A site that mixes exposed hydrophobic side chains, charged groups and open loop backbone poses a chemical problem: a binder must cover the greasy surface without leaving polar groups stripped of water and unpaired. Here the site belonged to C-type lectin domain family 10 member A-like, from Mya arenaria. All structures and binding changes below were computed, not observed in experiments.

Target sequence: MKGEILIIGLFLVSLPDTSLATDCPDGWMAYNASCYLFAHDSMHYVEAEKFCEHLHSHLVRIDTQEESIFLSSFLADIKDPYHWIGLTDDVIEGQWKWHDTDQVATFTNWWTGQPDGLRNANCVIIHAALQYKWTDQGCQESFKPLCEIAGAVIGHEVEVFG

Starting minibinder: MKWIVIIYLSLSPYRYRGERIKGKPNPKYEKEVIRRLKKAIRKARKEKTFAKVEFPGVDSKEDAEAMGVIAQDWSEKNGLAAIVIIREED

Folding the sequences together gives this model.
Amino acid sequence: MKGEILIIGLFLVSLPDTSLATDCPDGWMAYNASCYLFAHDSMHYVEAEKFCEHLHSHLVRIDTQEESIFLSSFLADIKDPYHWIGLTDDVIEGQWKWHDTDQVATFTNWWTGQPDGLRNANCVIIHAALQYKWTDQGCQESFKPLCEIAGAVIGHEVEVFG
Amino acid sequence: MKWIVIIYLSLSPYRYRGERIKGKPNPKYEKEVIRRLKKAIRKARKEKTFAKVEFPGVDSKEDAEAMGVIAQDWSEKNGLAAIVIIREED
């Protein structure tokens, strides 16, 4: 990548009534009732968890294929190669749980042959070179956090066009 | 050197206080950009997913920014949220 990537977020639409929509912090990207931050600095997994927590968020939880496809598409378009997600098996080996809900993942997007069962690979990244599928990694590796504020729609209903 | 404009639209009304593109709209691109946005929205509603439009092969960054401004302006007027990526083409 030789050129400039300009990521410009969504407009704030000023509505005359009291209708509410997702209101993401500056620098965060809005999609489908969530806000996402693609952090700039690589860090160890625990530091990445704390980084997101300090921003009142959590490492991303990917619950659906639609969410996975969106994130993969966007990461490919901005050419951003590797991100920590909120999935670990550090409590019970082989049981992959989302950090923010403490629930076992039901949707997964593992690269073929992953996770490979290694004891020292209890954390997970989205891997650009593997079609943005997931691989387990050592939690002491350094990757950029992907933070999420899930369910950011507050108060009143959000109208859907269609 | 060529540029690509990539536009993502959420089908849910979203408010976002991010930066607007710092360019001027160019009437040259208005009809085509809006046509493509409308088509992508119809497809995304049918498929219950996000809308995405790509414009590869743009001759300059200034032209790419003009297209992005059109997309942001049109989306705002229609109560939609647009994310615009502008970069050099591979």

The 90-residue binder began with Y8, F50, I83 and I85 against the target helix spanning I69 to I78. Each trial altered the parent sequence, meaning the best design up to that point.

## Trial 1: R15V/F50S

Binder loop residue R15 grazed target L20 to D23, while F50, in another loop, rested on target Y31, I69 and F70. With R15V/F50S, predicted affinity decreased sharply, and the changes were dropped. No reliable pose emerged. Losing the phenyl ring plausibly uncovered a hydrophobic patch, though neither change was isolated.

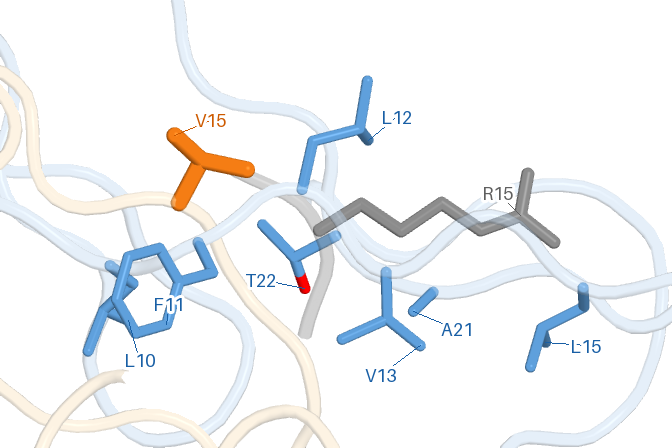
R15V overlaid on the parent pose near target A21 and T22, with the old side chain gray, the new one orange and target residues blue. Dashes in these pictures mark polar contacts in a single prediction; some don't hold up in repeat predictions, and the text doesn't count them.

## Trial 2: Y16F/F50Y/E88K

Binder loop residue Y16 brushed target T22, F50 covered its hydrophobic patch, and strand residue E88 had no lasting partner. The variant underperformed in silico and was discarded. In a shifted pose, F16 met target M29 and A30, Y50 lost target I69, and K88 remained free. The added hydroxyl at position 50 may have suited that patch poorly.

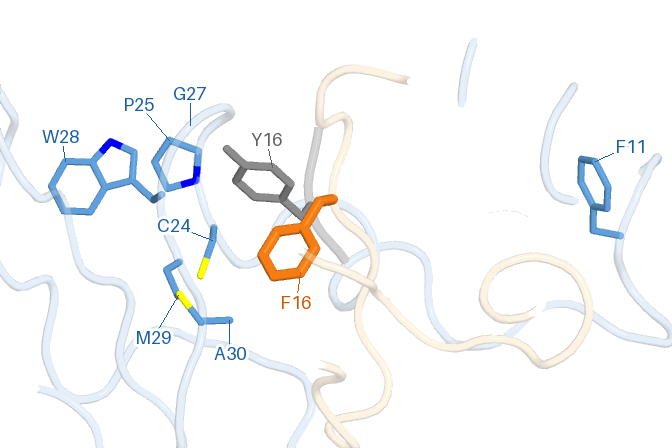
Y16F near target W28, M29 and A30.

## Trial 3: Y16S

Binder Y16, with its marginal contact to target T22, now became serine alone. Computed binding went up, and Y16S entered the parent sequence. The pose shifted: S16 touched target M29 and hydrogen-bonded to the A30 backbone, while binder S12 bonded to target N32's backbone. A small polar residue probably let the loop approach more closely.

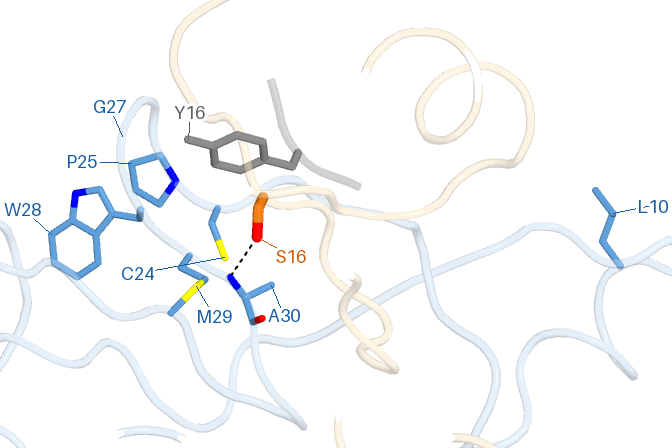
Y16S beside target C24, M29 and A30.

## Trial 4: S12R/R15Q/S16E

Binder S12 and S16 held those backbone bonds, and R15 formed a salt bridge with target D23. Replacing all three was predicted to be deleterious, so the parent stood. The binder moved, leaving R12 scarcely engaged, Q15 against D23 without charge pairing, and E16 detached. The lost polar interactions were a likely cause.

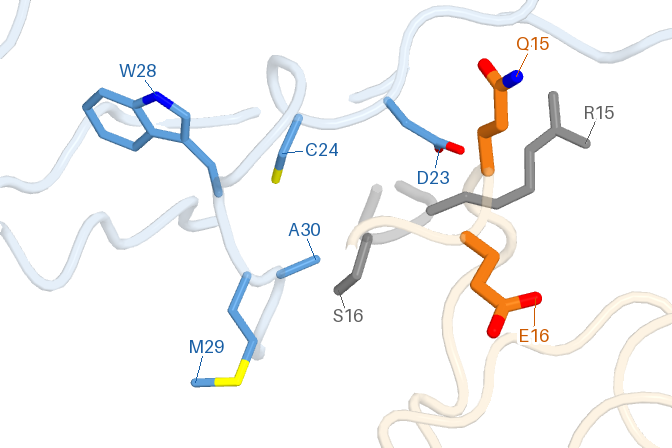
R15Q/S16E with target D23, C24 and A30.

## Trial 5: I83V

Binder strand residue I83 lay against target M29 and F74. Shortening it was predicted to be neutral, and isoleucine stayed. Valine reached both partners, suggesting that the extra carbon contributed little.

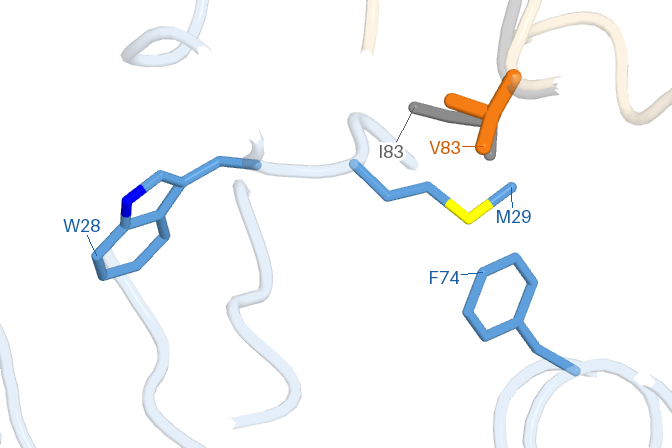
I83V beside target M29 and F74.

## Trial 6: S10I/Y14L

In the binder loop, S10 skimmed target A30 to N32, and Y14 contacted target T22, C24, A33, C35 and A152. Computed binding hardly moved, and neither change was kept. I10 settled on target M29 and A30, and L14 retained several of tyrosine's partners, but binder S16 lost its hydrogen bond. Gains and losses may have cancelled.

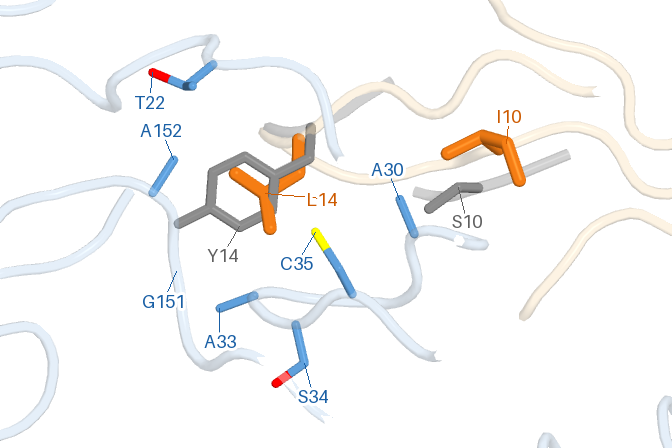
S10I/Y14L among target T22, A30 and A33.

## Trial 7: S12T/P13A/I83H

Binder S12 touched target Y31 and N32, P13 grazed target T22 and N32, and I83 covered target M29 and F74. Predicted affinity increased, making this variant the parent sequence. In a new pose, T12 met target G155 to E157, and A13 formed backbone-to-backbone hydrogen bonds with target T22 and H156. H83 kept isoleucine's partners. Alanine supplies the amide hydrogen that proline lacks, an attractive explanation, although the changes were not separated.

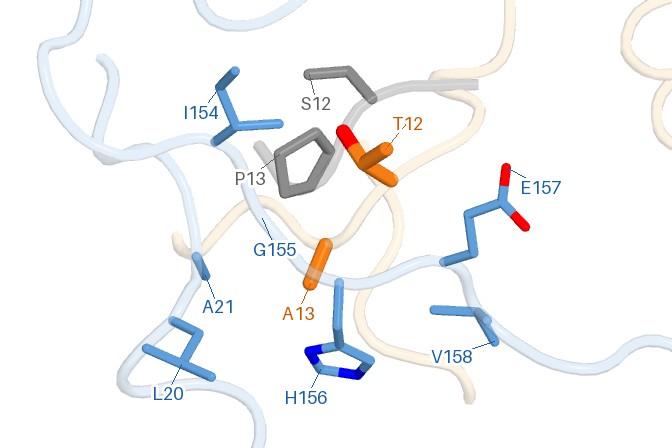
S12T/P13A with target A21, G155, H156 and E157.

## Trial 8: A13S/Y14A/S16Y

Binder A13 bridged target T22 and H156, Y14 bonded to the target backbone from Y31 to S34, and S16 bonded to that of C24. The combination left predicted affinity about level and was not adopted. S13 added bonds to H156, A14 touched only T22, and Y16 disengaged. Those added bonds, and a new salt bridge from binder R17 to target D23, perhaps offset the losses.

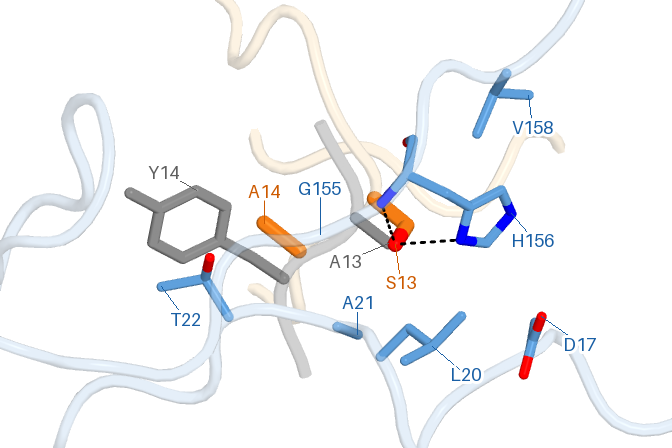
A13S/Y14A near target A21, T22 and H156.

## Trial 9: A13Q/S16A/I85R

Binder A13 nestled against target A21 and H156, S16 against target C24, and strand residue I85 against target F74, D77 and I78. Computed binding went down steeply, and the parent was retained. Without a dependable pose, the cause remained uncertain: crowding at 13, a missing hydroxyl at 16 or charge on a largely hydrophobic contact at 85.

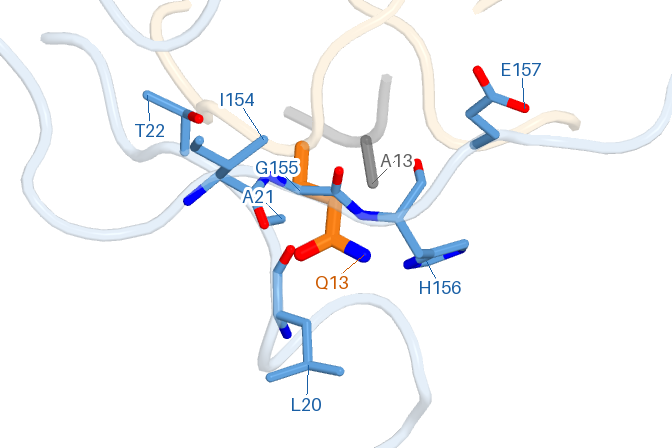
A13Q overlaid on the parent pose near target A21, T22 and H156.

## Trial 10: G18Q

Binder loop residue G18 made only glancing contact with target G27. Glutamine was expected to hurt, so glycine stayed. Q18 found no steady partner, and binder T12 lost target G155 and H156. Glycine may have permitted a backbone shape that positioned the rest of the loop.

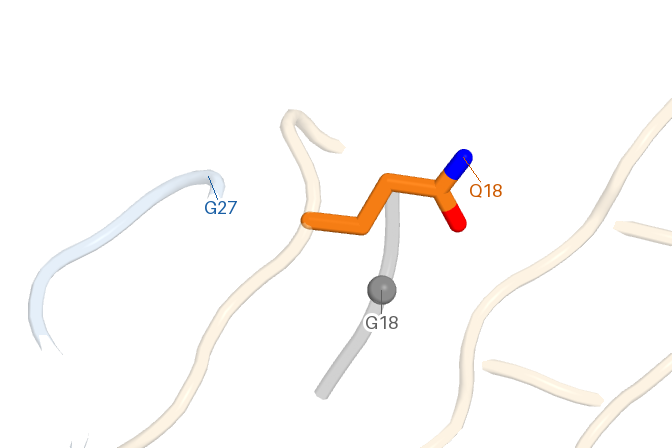
G18Q near target G27.

## Trial 11: Y8M/L11A/R17K

Binder strand residue Y8 lay against target M29, F70, F74 and D77, hydrogen-bonding to S73, D77 and the helix backbone. In the binder loop, L11 brushed target E157 and V158, and R17 paired backbones with target G27. The changes were predicted to be strongly deleterious and were rejected. No trustworthy pose resulted. Methionine lacks both tyrosine's ring and its hydroxyl, making Y8M the leading, though unproven, suspect.

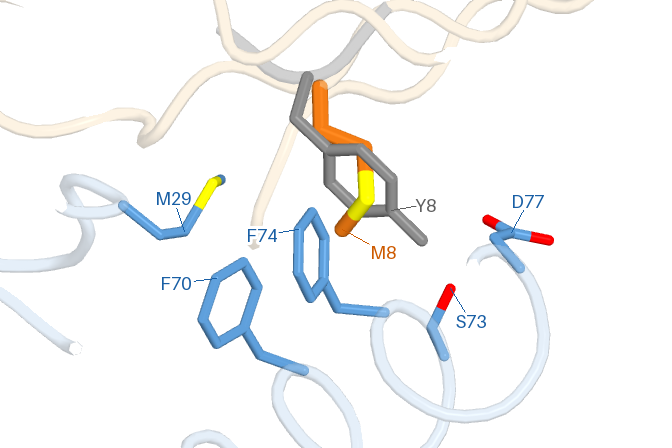
Y8M overlaid on the parent pose among target F70, S73, F74 and D77.

## Trial 12: E54V

Binder strand residue E54 sat near target D77, another negative charge. Valine underperformed in silico and was not kept. It made no stable contact, and binder Y14 lost its hold on target T22 and C24. The local contacts did not explain why removing an apparent repulsion was costly.

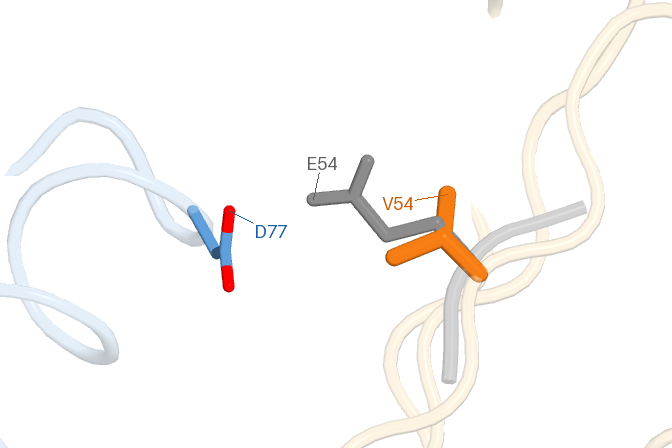
E54V near target D77.

## Trial 13: R17N/R45N/F50S

Binder R17 and helix residue R45 bonded to the target backbone at G27 and V158, respectively, while F50 covered target Y31, I69, F70 and S73. A large decrease in predicted affinity left the parent in place. The variant could not be positioned reliably. This echo of trial 1 implicated F50S without isolating it.

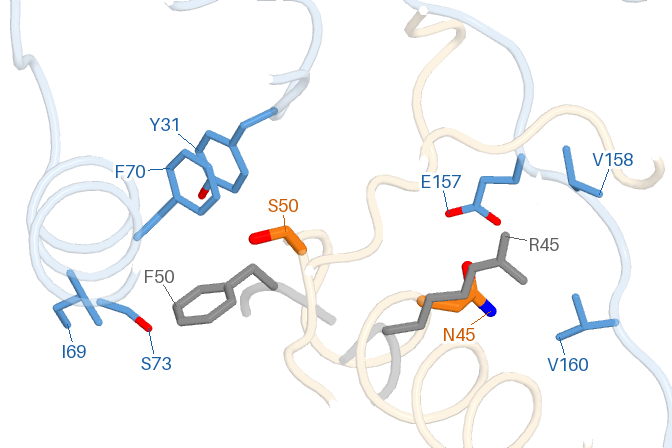
R45N/F50S overlaid on the parent pose with target Y31, F70 and V158.

## Trial 14: R45L

Binder R45, a hydrogen-bond donor to the target V158 backbone, was next changed alone. Computed binding went down, and arginine remained. L45 touched target V160, but binder T12 and A13 lost some packing. Hydrophobic contact apparently could not replace the polar link.

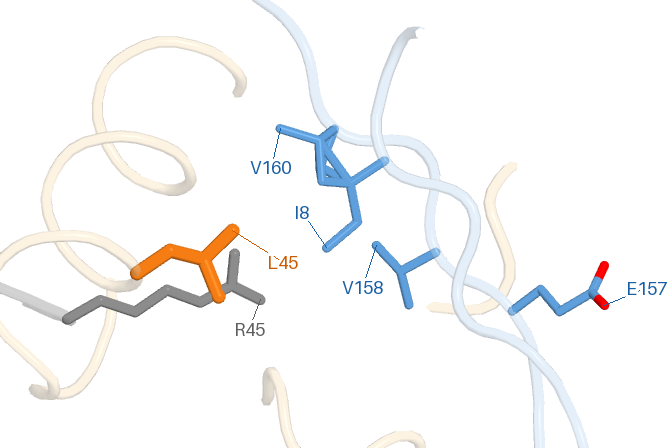
R45L beside target E157, V158 and V160.

## Trial 15: Y14S/K38A

Binder Y14 contacted target T22, C24, A30 and the Y31 to S34 backbone, while helix residue K38 leaned on target F161. This pair outperformed the parent sequence in silico and was carried forward. S14 hydrogen-bonded to the T22 backbone, and binder A38 and R35 reached target G162. Smaller side chains may have eased the fit at either site.

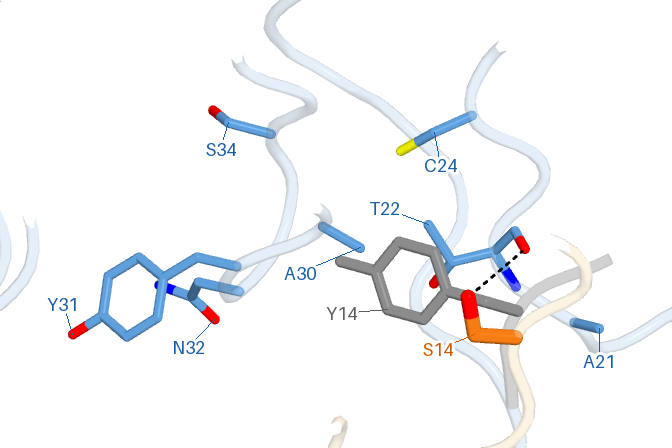
Y14S near target T22, C24 and A30.

## Trial 16: A13S

Binder A13 still touched target A21 and H156 and paired backbones with T22 and H156. Predicted affinity decreased with serine, which was discarded. Only the H156 backbone bond survived. Since serine had kept these contacts in trial 8, its fit probably depended on the surrounding loop.

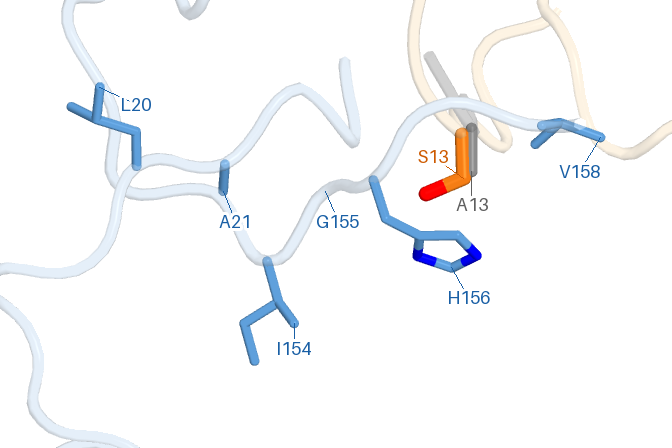
A13S beside target A21 and H156.

## Trial 17: A38Y

Binder A38 rested on the target's terminal G162. Tyrosine was expected to hurt, and alanine stayed. Y38 had no lasting partner, and binder R35 also lost G162, suggesting that the ring displaced the target's tail.

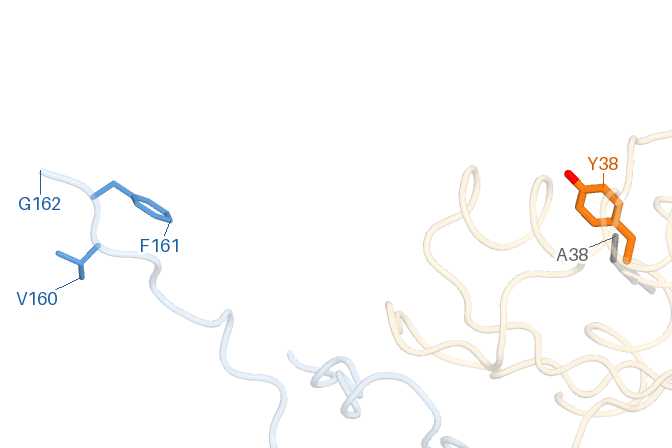
A38Y near target V160, F161 and G162.

## The resulting design

The best design carried S12T/P13A/Y14S/Y16S/K38A/I83H. It far outperformed the start in silico, with a confidently modelled interface.

Final sequence: MKWIVIIYLSLTASRSRGERIKGKPNPKYEKEVIRRLAKAIRKARKEKTFAKVEFPGVDSKEDAEAMGVIAQDWSEKNGLAAHVIIREED

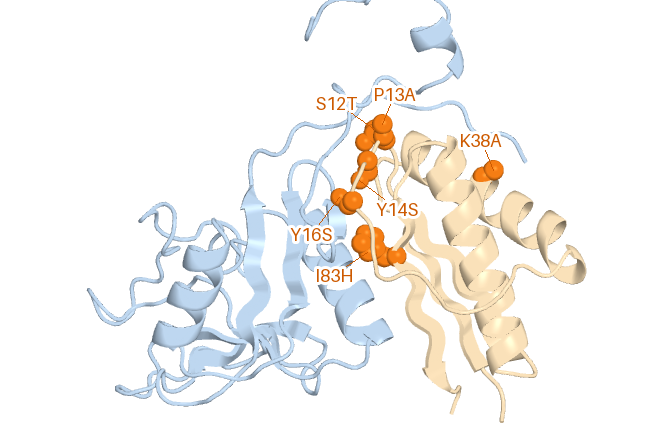
The final complex, with the target pale blue, the binder pale orange and side chains that differ from the start as orange spheres.

## What the predictions favored

Against the target helix, the predictions favored binders retaining tyrosine at 8 for combined packing and hydrogen bonding, phenylalanine at 50 and hydrophobic isoleucine at 85. Every variant replacing one of these fared worse, although always alongside other changes. Binder position 83 was more tolerant, accepting valine or histidine.

Along the target's loops, the favored binder used small residues: threonine at 12, alanine at 13 for backbone pairing, serines at 14 and 16 for bonds to the target backbone, and glycine at 18. Binder R15 and R45 paired with target D23 and E157, while a compact A38 accommodated the target's tail.

The predictions argued against bulk at binder positions 18 and 38, a hydroxyl at 13 in the final loop, and hydrophobic replacements for R45 or E54, even where a charge looked unfavorable.